How does a nanobody grip a surface made of exposed strand backbone, hydrophobic side chains and scattered charges? Its loops must cover the greasy parts while giving any buried polar group a partner. That is the problem posed here by a bacterial fibronectin type III domain-containing protein.

Target: MTRLNLITLAAMANAPAPPKGVTIEGAVTPNTTLKWQAQSGAAAYRVWWRSTTAPQWQHSRWVAADAMPANQLTLSNIVIDDWFFGVSAVSADGYESPVVFPGDPGSF

Starting nanobody: QVQLQESGGGLVQPGGSLRLSCAASGRTSSIYVMGWFRQAPGKGREFVASILSNVGLTDYTDSVKGRFTISRDNAKNTMYLQMNNLKPEDTATYYCARNEGGIGSRDPEGYDHWGQGTQVTVSS

Predicted structure:
């Protein structure tokens, strides 16, 4: 086991699992709605987006795990076709999962 | 309705410290995000730091990491910003902001309520 592998394993052991069931909707509105499945151990989620021409994530928002409505976020005036999106889960101690891209629906 | 009142601003020398406070009153939610933004003359409001109420998760802009610490006291419904090793570029009007839905953002548009601002001036 390399030193890097040990540090990576400790971080993954403390982070929640990556969000599952990440979906995206926005076909008939200037807004984009992301939804995901609740993750055990998540205190919050972070929703990321970037222009389709940008090499790195540009924007993010926190969503508390107990925010209402549950496990979703609508981004006003963010047109779905102009952006790439992702969601990560964050533990109470601040450990963050990998960012997951939306699969269904609204994905090809 | 939520009202926010900042305090603790002032004039300080480079390298000095200040502690800002933001007291919230009115009908407040137990799930909220509070943050600090700052605005220098001729510029837009810049994100400084935020905190999520239920677990104390924090976010900081890069230029203040290691120097500023955000915290809250839920019993007093008050958020704090401890500012250490202050630099002239930290000079600005500091605003506290609050989102009642547990949605945090680095953009000012993500916040429902704002304070009146408190001036921080760092000069020799």

Every structure here is computed, not measured, as is every verdict on binding. Numbering runs sequentially along each chain, without an antibody scheme. Each trial alters the incumbent, the best binder so far.

## Trial 1: Position 31

Q: In the binder's CDR1, Ile31 rests against target Asp66. Does p.Ile31Ser weaken predicted binding?

A: No, it is about unchanged, and Ile31 stays. Serine hydrogen-bonds to Asp66, perhaps only making up for the lost packing.

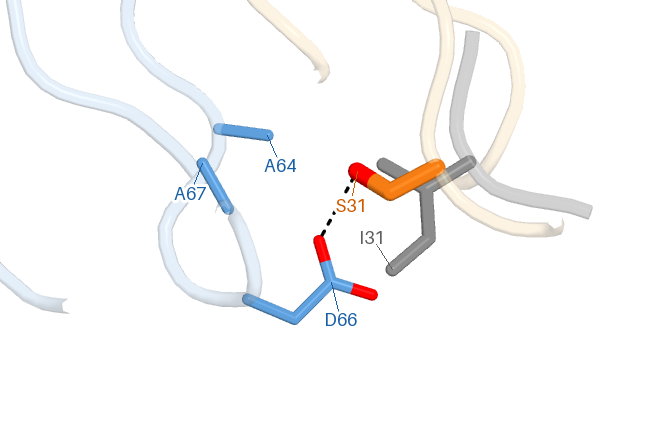
The p.Ile31Ser change near target Asp66, with the old side chain gray, the new one orange and target residues blue. Here and below, any dashes link polar atoms that lie close in one sampled model; the description keeps to bonds found in a majority of the models.

## Trial 2: Positions 30, 104 and 110

Q: Binder Ser30 and Gly110 have no lasting target contacts, while Gly104 in CDR3 pairs backbones with target Trp62. Tell me whether p.Ser30Arg, p.Gly104Ser and p.Gly110Glu together affect binding.

A: They seem to: predicted binding improves, and all three carry forward. Arg30 hydrogen-bonds to target Asp66's backbone. Ser104 keeps the pairing and adds contacts with target Arg61 and Trp62, while Glu110 forms a salt bridge with Arg61. Any of these could contribute.

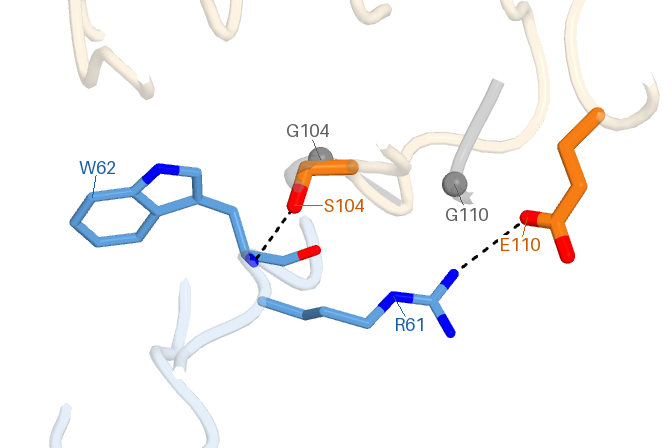
The p.Gly104Ser and p.Gly110Glu changes beside target Arg61 and Trp62.

## Trial 3: Position 104

Q: Binder Ser104 hydrogen-bonds to target Arg61 and Trp62. Is p.Ser104Arg predicted to bind more strongly than the incumbent?

A: No, far more weakly, with no reliable docking arrangement. A positive charge beside target Arg61 probably meets repulsion.

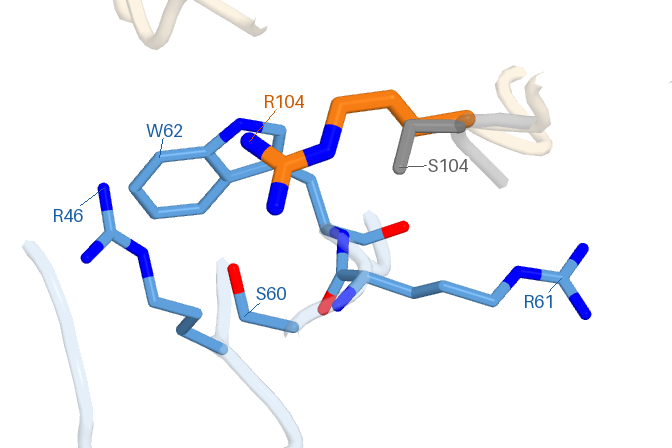
The p.Ser104Arg variant overlaid on the earlier pose, near target Arg46, Arg61 and Trp62.

## Trial 4: Positions 30 and 103

Q: Binder Arg30 bonds to target Asp66's backbone, and Ile103 nestles against target Val63 and Leu73. Do p.Arg30Tyr and p.Ile103Tyr weaken predicted binding?

A: Yes, greatly, and the complex becomes uncertain. Losing arginine's bond or crowding the hydrophobic patch with a ring could each be responsible.

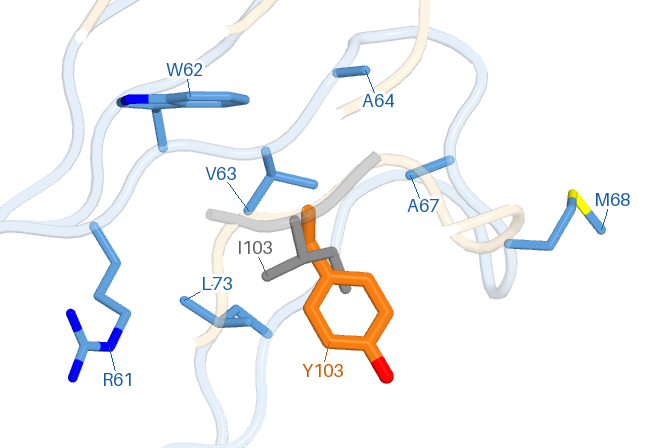
The p.Ile103Tyr change near target Val63 and Leu73.

## Trial 5: Positions 30, 104 and 105

Q: Binder Arg30 bonds to target Asp66, Ser104 engages target Arg61 and Trp62, and Ser105 grazes Arg61. Tell me whether p.Arg30Asn, p.Ser104Arg and p.Ser105Arg affect binding.

A: They seem to: predicted binding falls sharply, with no convincing placement. Arg104 alone does comparable damage, so we learn little about the other two changes.

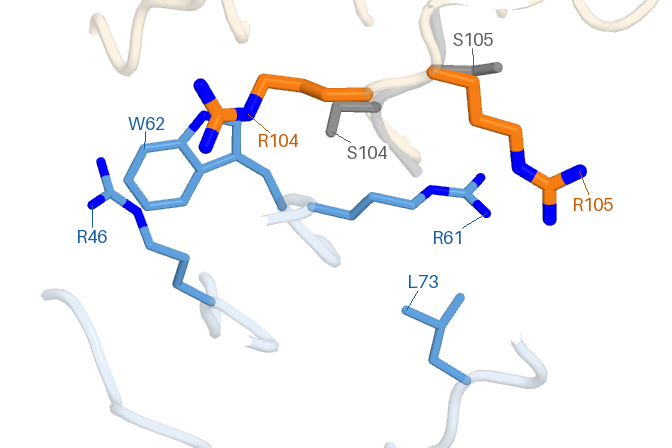
The p.Ser104Arg and p.Ser105Arg changes overlaid on the earlier pose, near target Arg61 and Trp62.

## Trial 6: Position 52

Q: In the binder's CDR2, Leu52 lightly brushes target Ala44, Trp62 and Ala64. Is p.Leu52Ile a stronger binder in the model?

A: No, weaker. Isoleucine does settle against Trp62, so the contacts don't explain the loss. Its branch near the backbone may suit this position less well.

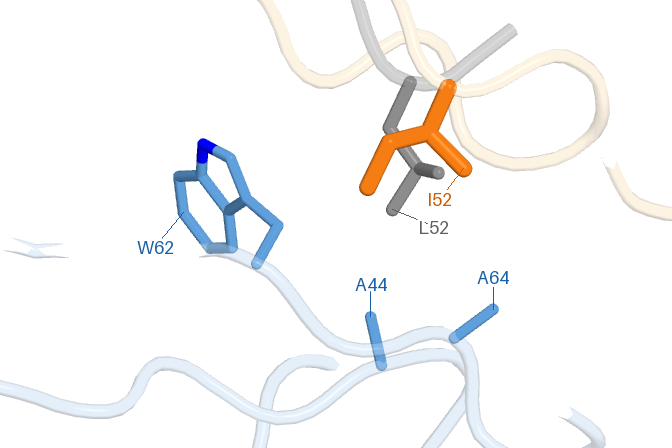
The p.Leu52Ile change near target Ala44, Trp62 and Ala64.

## Trial 7: Positions 57 and 103

Q: Binder Leu57 covers target Trp62 and Val90, and Ile103 covers target Val63 and Leu73. Do p.Leu57Ile and p.Ile103Trp lower predicted affinity?

A: Yes, they do. Trp103 keeps both partners and binder Gly101 gains a backbone bond to target Met68, but Ile57 loses Val90. That gap or tryptophan's bulk might account for the decline.

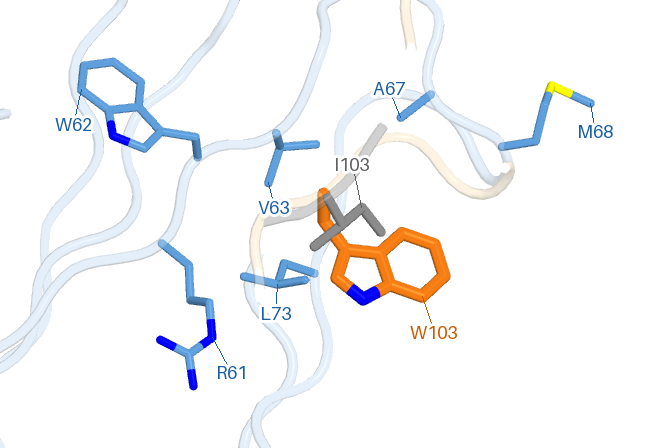
The p.Ile103Trp change near target Val63, Met68 and Leu73.

## Trial 8: Position 31

Q: Binder Ile31 now leans on target Ala64. Tell me whether p.Ile31Ser affects binding in this incumbent.

A: It seems to: predicted binding improves greatly, and the change is kept. Ser31 hydrogen-bonds to target Asp66 through both side chain and backbone. Binder Asn54 and Gly101 also gain bonds to the backbones of target Ala43 and Met68, respectively.

The same change is neutral in trial 1, so background matters. The changes from trial 2 may position CDR1 where a small hydroxyl group can pay off.

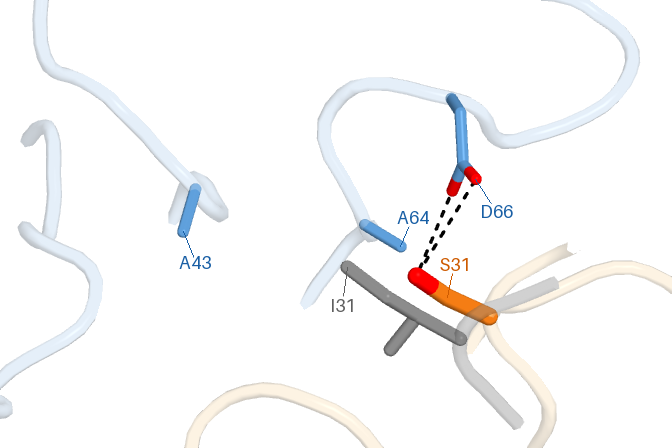
The p.Ile31Ser change near target Ala43, Ala64 and Asp66.

## Trial 9: Position 56

Q: Binder Gly56 makes no consistent contact with the target. Is p.Gly56Pro expected to bind more strongly?

A: No, about equally, so glycine remains. Proline meets target Asp93 and Gly94, but binder Asn54 loses its bond to target Ala43. The effects may cancel.

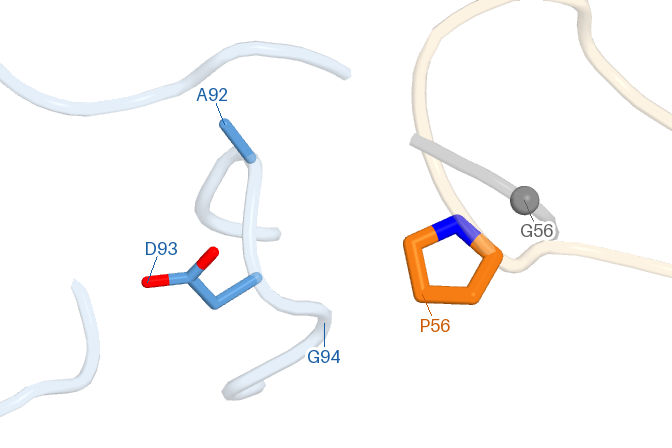
The p.Gly56Pro change beside target Asp93 and Gly94.

## Trial 10: Positions 29, 57 and 104

Q: Binder Ser29 skims target Asp66, Leu57 covers target Trp62 and Val90, and Ser104 bonds to target Arg61 and Trp62. Do p.Ser29Arg, p.Leu57Phe and p.Ser104Lys weaken predicted binding?

A: Yes, severely, leaving no dependable model of the complex. Lysine's positive charge near Arg61 is a natural suspect, though this trial cannot separate the three changes.

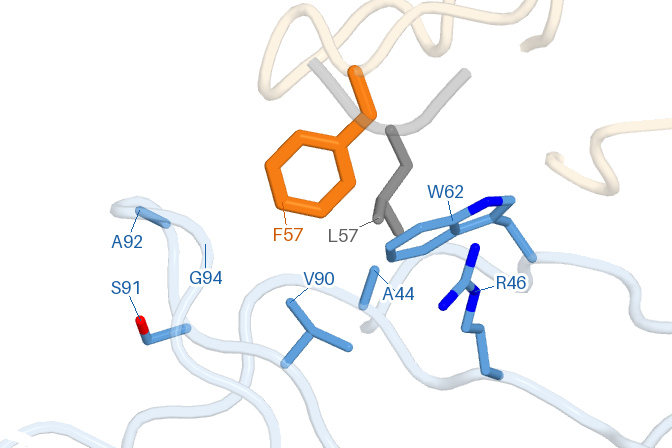
The p.Leu57Phe change near target Trp62 and Val90.

## Trial 11: Position 30

Q: Binder Arg30 bonds to target Asp66's backbone and lies against target Met68. Tell me whether p.Arg30Ser affects binding.

A: It seems to: predicted binding weakens. Serine only just reaches Asp66, and binder Gly101 loses its bond to Met68. Arginine's length and hydrogen-bonding tip probably help secure this loop of the target.

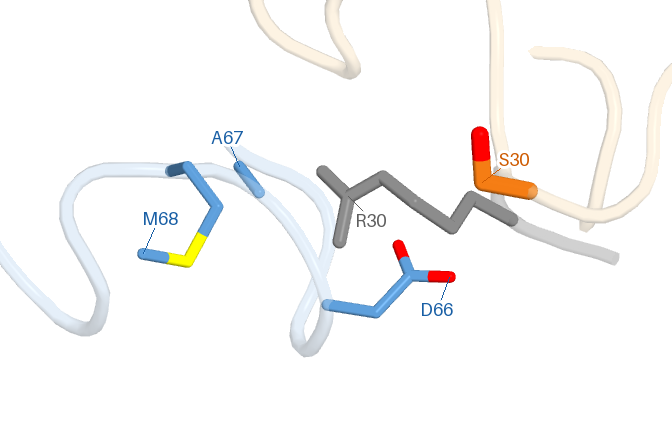
The p.Arg30Ser change near target Asp66 and Met68.

## Trial 12: Position 104

Q: Binder Ser104 still engages target Arg61 and Trp62. With Ser31 in place, is p.Ser104Arg a stronger predicted binder than the incumbent?

A: No, a far weaker one, again without a trustworthy docked structure. The improved CDR1 apparently cannot offset the likely charge repulsion.

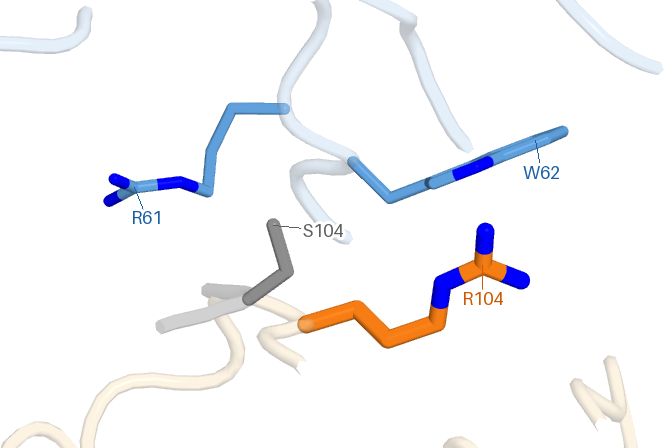
The p.Ser104Arg change beside target Arg61 and Trp62.

## Trial 13: Position 102

Q: Binder Gly102 pairs backbones with target Ala64. Does p.Gly102Leu weaken binding in the model?

A: Yes, by a lot. Leucine keeps the pairing and presses on target Asp66 and Ala67. However, binder Arg30 and Ser31 each lose a bond to Asp66, and Asn54 loses its bond to target Ala43. The added bulk probably nudges the neighboring loops out of position.

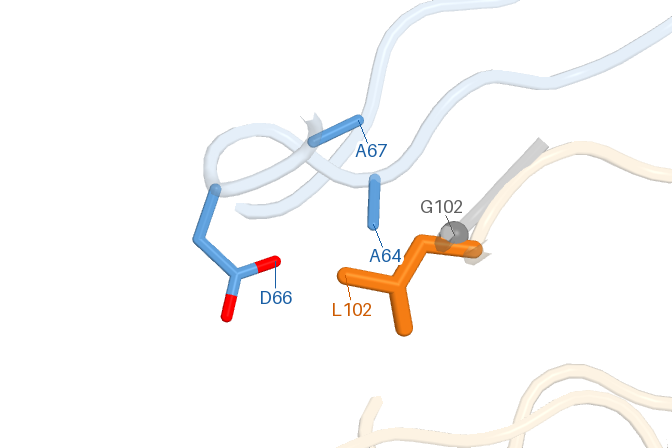
The p.Gly102Leu change near target Ala64, Asp66 and Ala67.

## Trial 14: Positions 104 and 105

Q: Binder Ser104 bonds to target Arg61 and Trp62, while Ser105 has only glancing contact with Arg61. Tell me whether p.Ser104Glu and p.Ser105Glu affect binding.

A: They seem to: predicted binding improves, and the pair joins the incumbent. Glu104 preserves the backbone bonds, lies along Arg61 and adds a hydrogen bond to Trp62. Glu105 forms a salt bridge with Arg61. Binder Thr58 also gains a bond to Trp62, though Gly101 loses its bond to target Met68.

The two changes share the credit. Since a long glutamate fits at 104, charge explains the trouble with arginine better than size alone does.

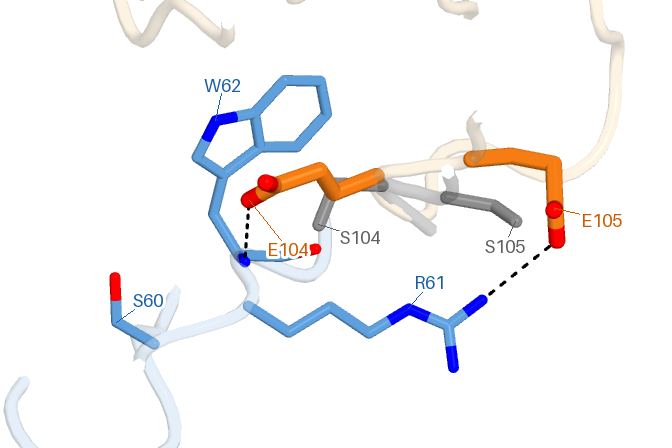
The p.Ser104Glu and p.Ser105Glu changes beside target Arg61 and Trp62.

## Trial 15: Position 54

Q: Binder Asn54 hydrogen-bonds to target Ala43's backbone. Is p.Asn54Val predicted to be a stronger binder?

A: No, roughly equivalent, and asparagine stays. Valine rests against Ala43, apparently trading a polar contact for a hydrophobic one of similar worth.

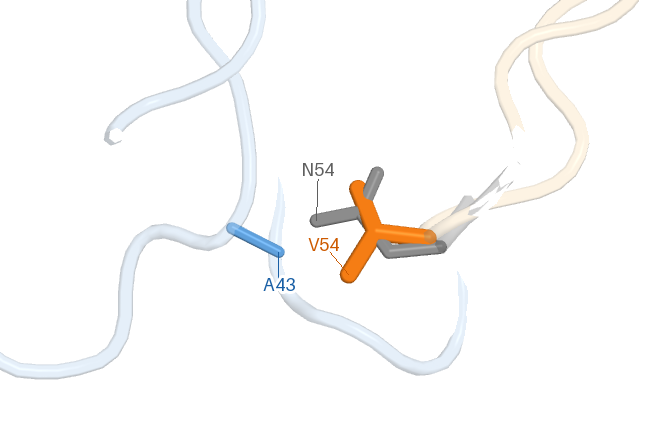
The p.Asn54Val change beside target Ala43.

## Trial 16: Position 103

Q: Binder Ile103 fits against target Arg61, Val63 and Leu73. Does p.Ile103Pro weaken predicted binding?

A: Yes, drastically. Proline retains only Leu73, and binder Gly102 loses its backbone bond to target Ala64. The rigid ring probably distorts the paired backbone while covering less of the patch.

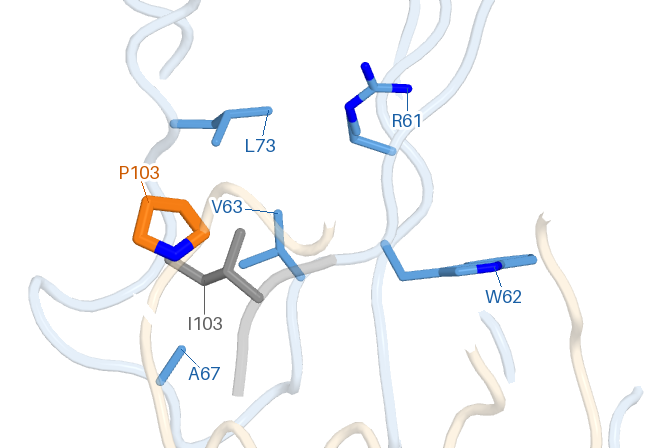
The p.Ile103Pro change near target Arg61, Val63 and Leu73.

## What this target wants

The best design comes from trial 14 and is predicted to bind far better than the start, with a confidently modelled interface. It carries p.Ser30Arg, p.Ile31Ser, p.Gly104Glu, p.Ser105Glu and p.Gly110Glu.

Final nanobody: QVQLQESGGGLVQPGGSLRLSCAASGRTSRSYVMGWFRQAPGKGREFVASILSNVGLTDYTDSVKGRFTISRDNAKNTMYLQMNNLKPEDTATYYCARNEGGIEERDPEEYDHWGQGTQVTVSS

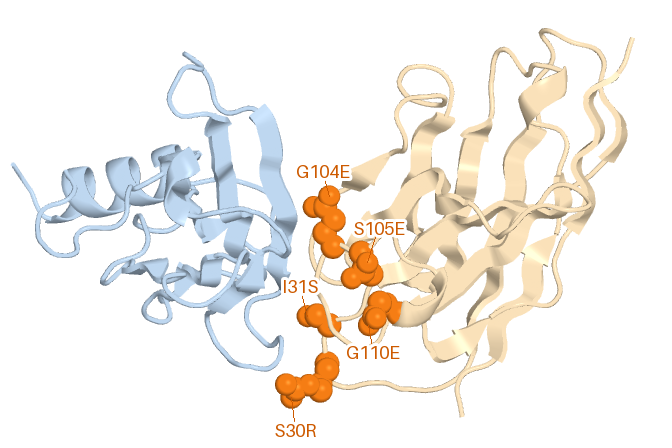
The final complex, with the target pale blue, the binder pale orange and side chains differing from the start as orange spheres.

The predictions favor a CDR3 that pairs backbones with the target's Trp62 to Ala64 strand. That means glycine at binder position 102, isoleucine at 103 against target Val63 and Leu73, and glutamates at 104 and 105 beside target Arg61. Binder Glu110 is less well supported, since its salt bridge is not among the final contacts.

In CDR1, they favor long Arg30 and small, polar Ser31, both bonding to target Asp66. In CDR2, they favor Leu52 and Leu57 around target Trp62, while positions 54 and 56 tolerate the alternatives tried.

The models argue against positive charge at binder position 104, bulk at 102, proline at 103, isoleucine at 52 and shortening Arg30 to serine. Aromatic rings at 103 also look unpromising, although they appear only alongside other changes.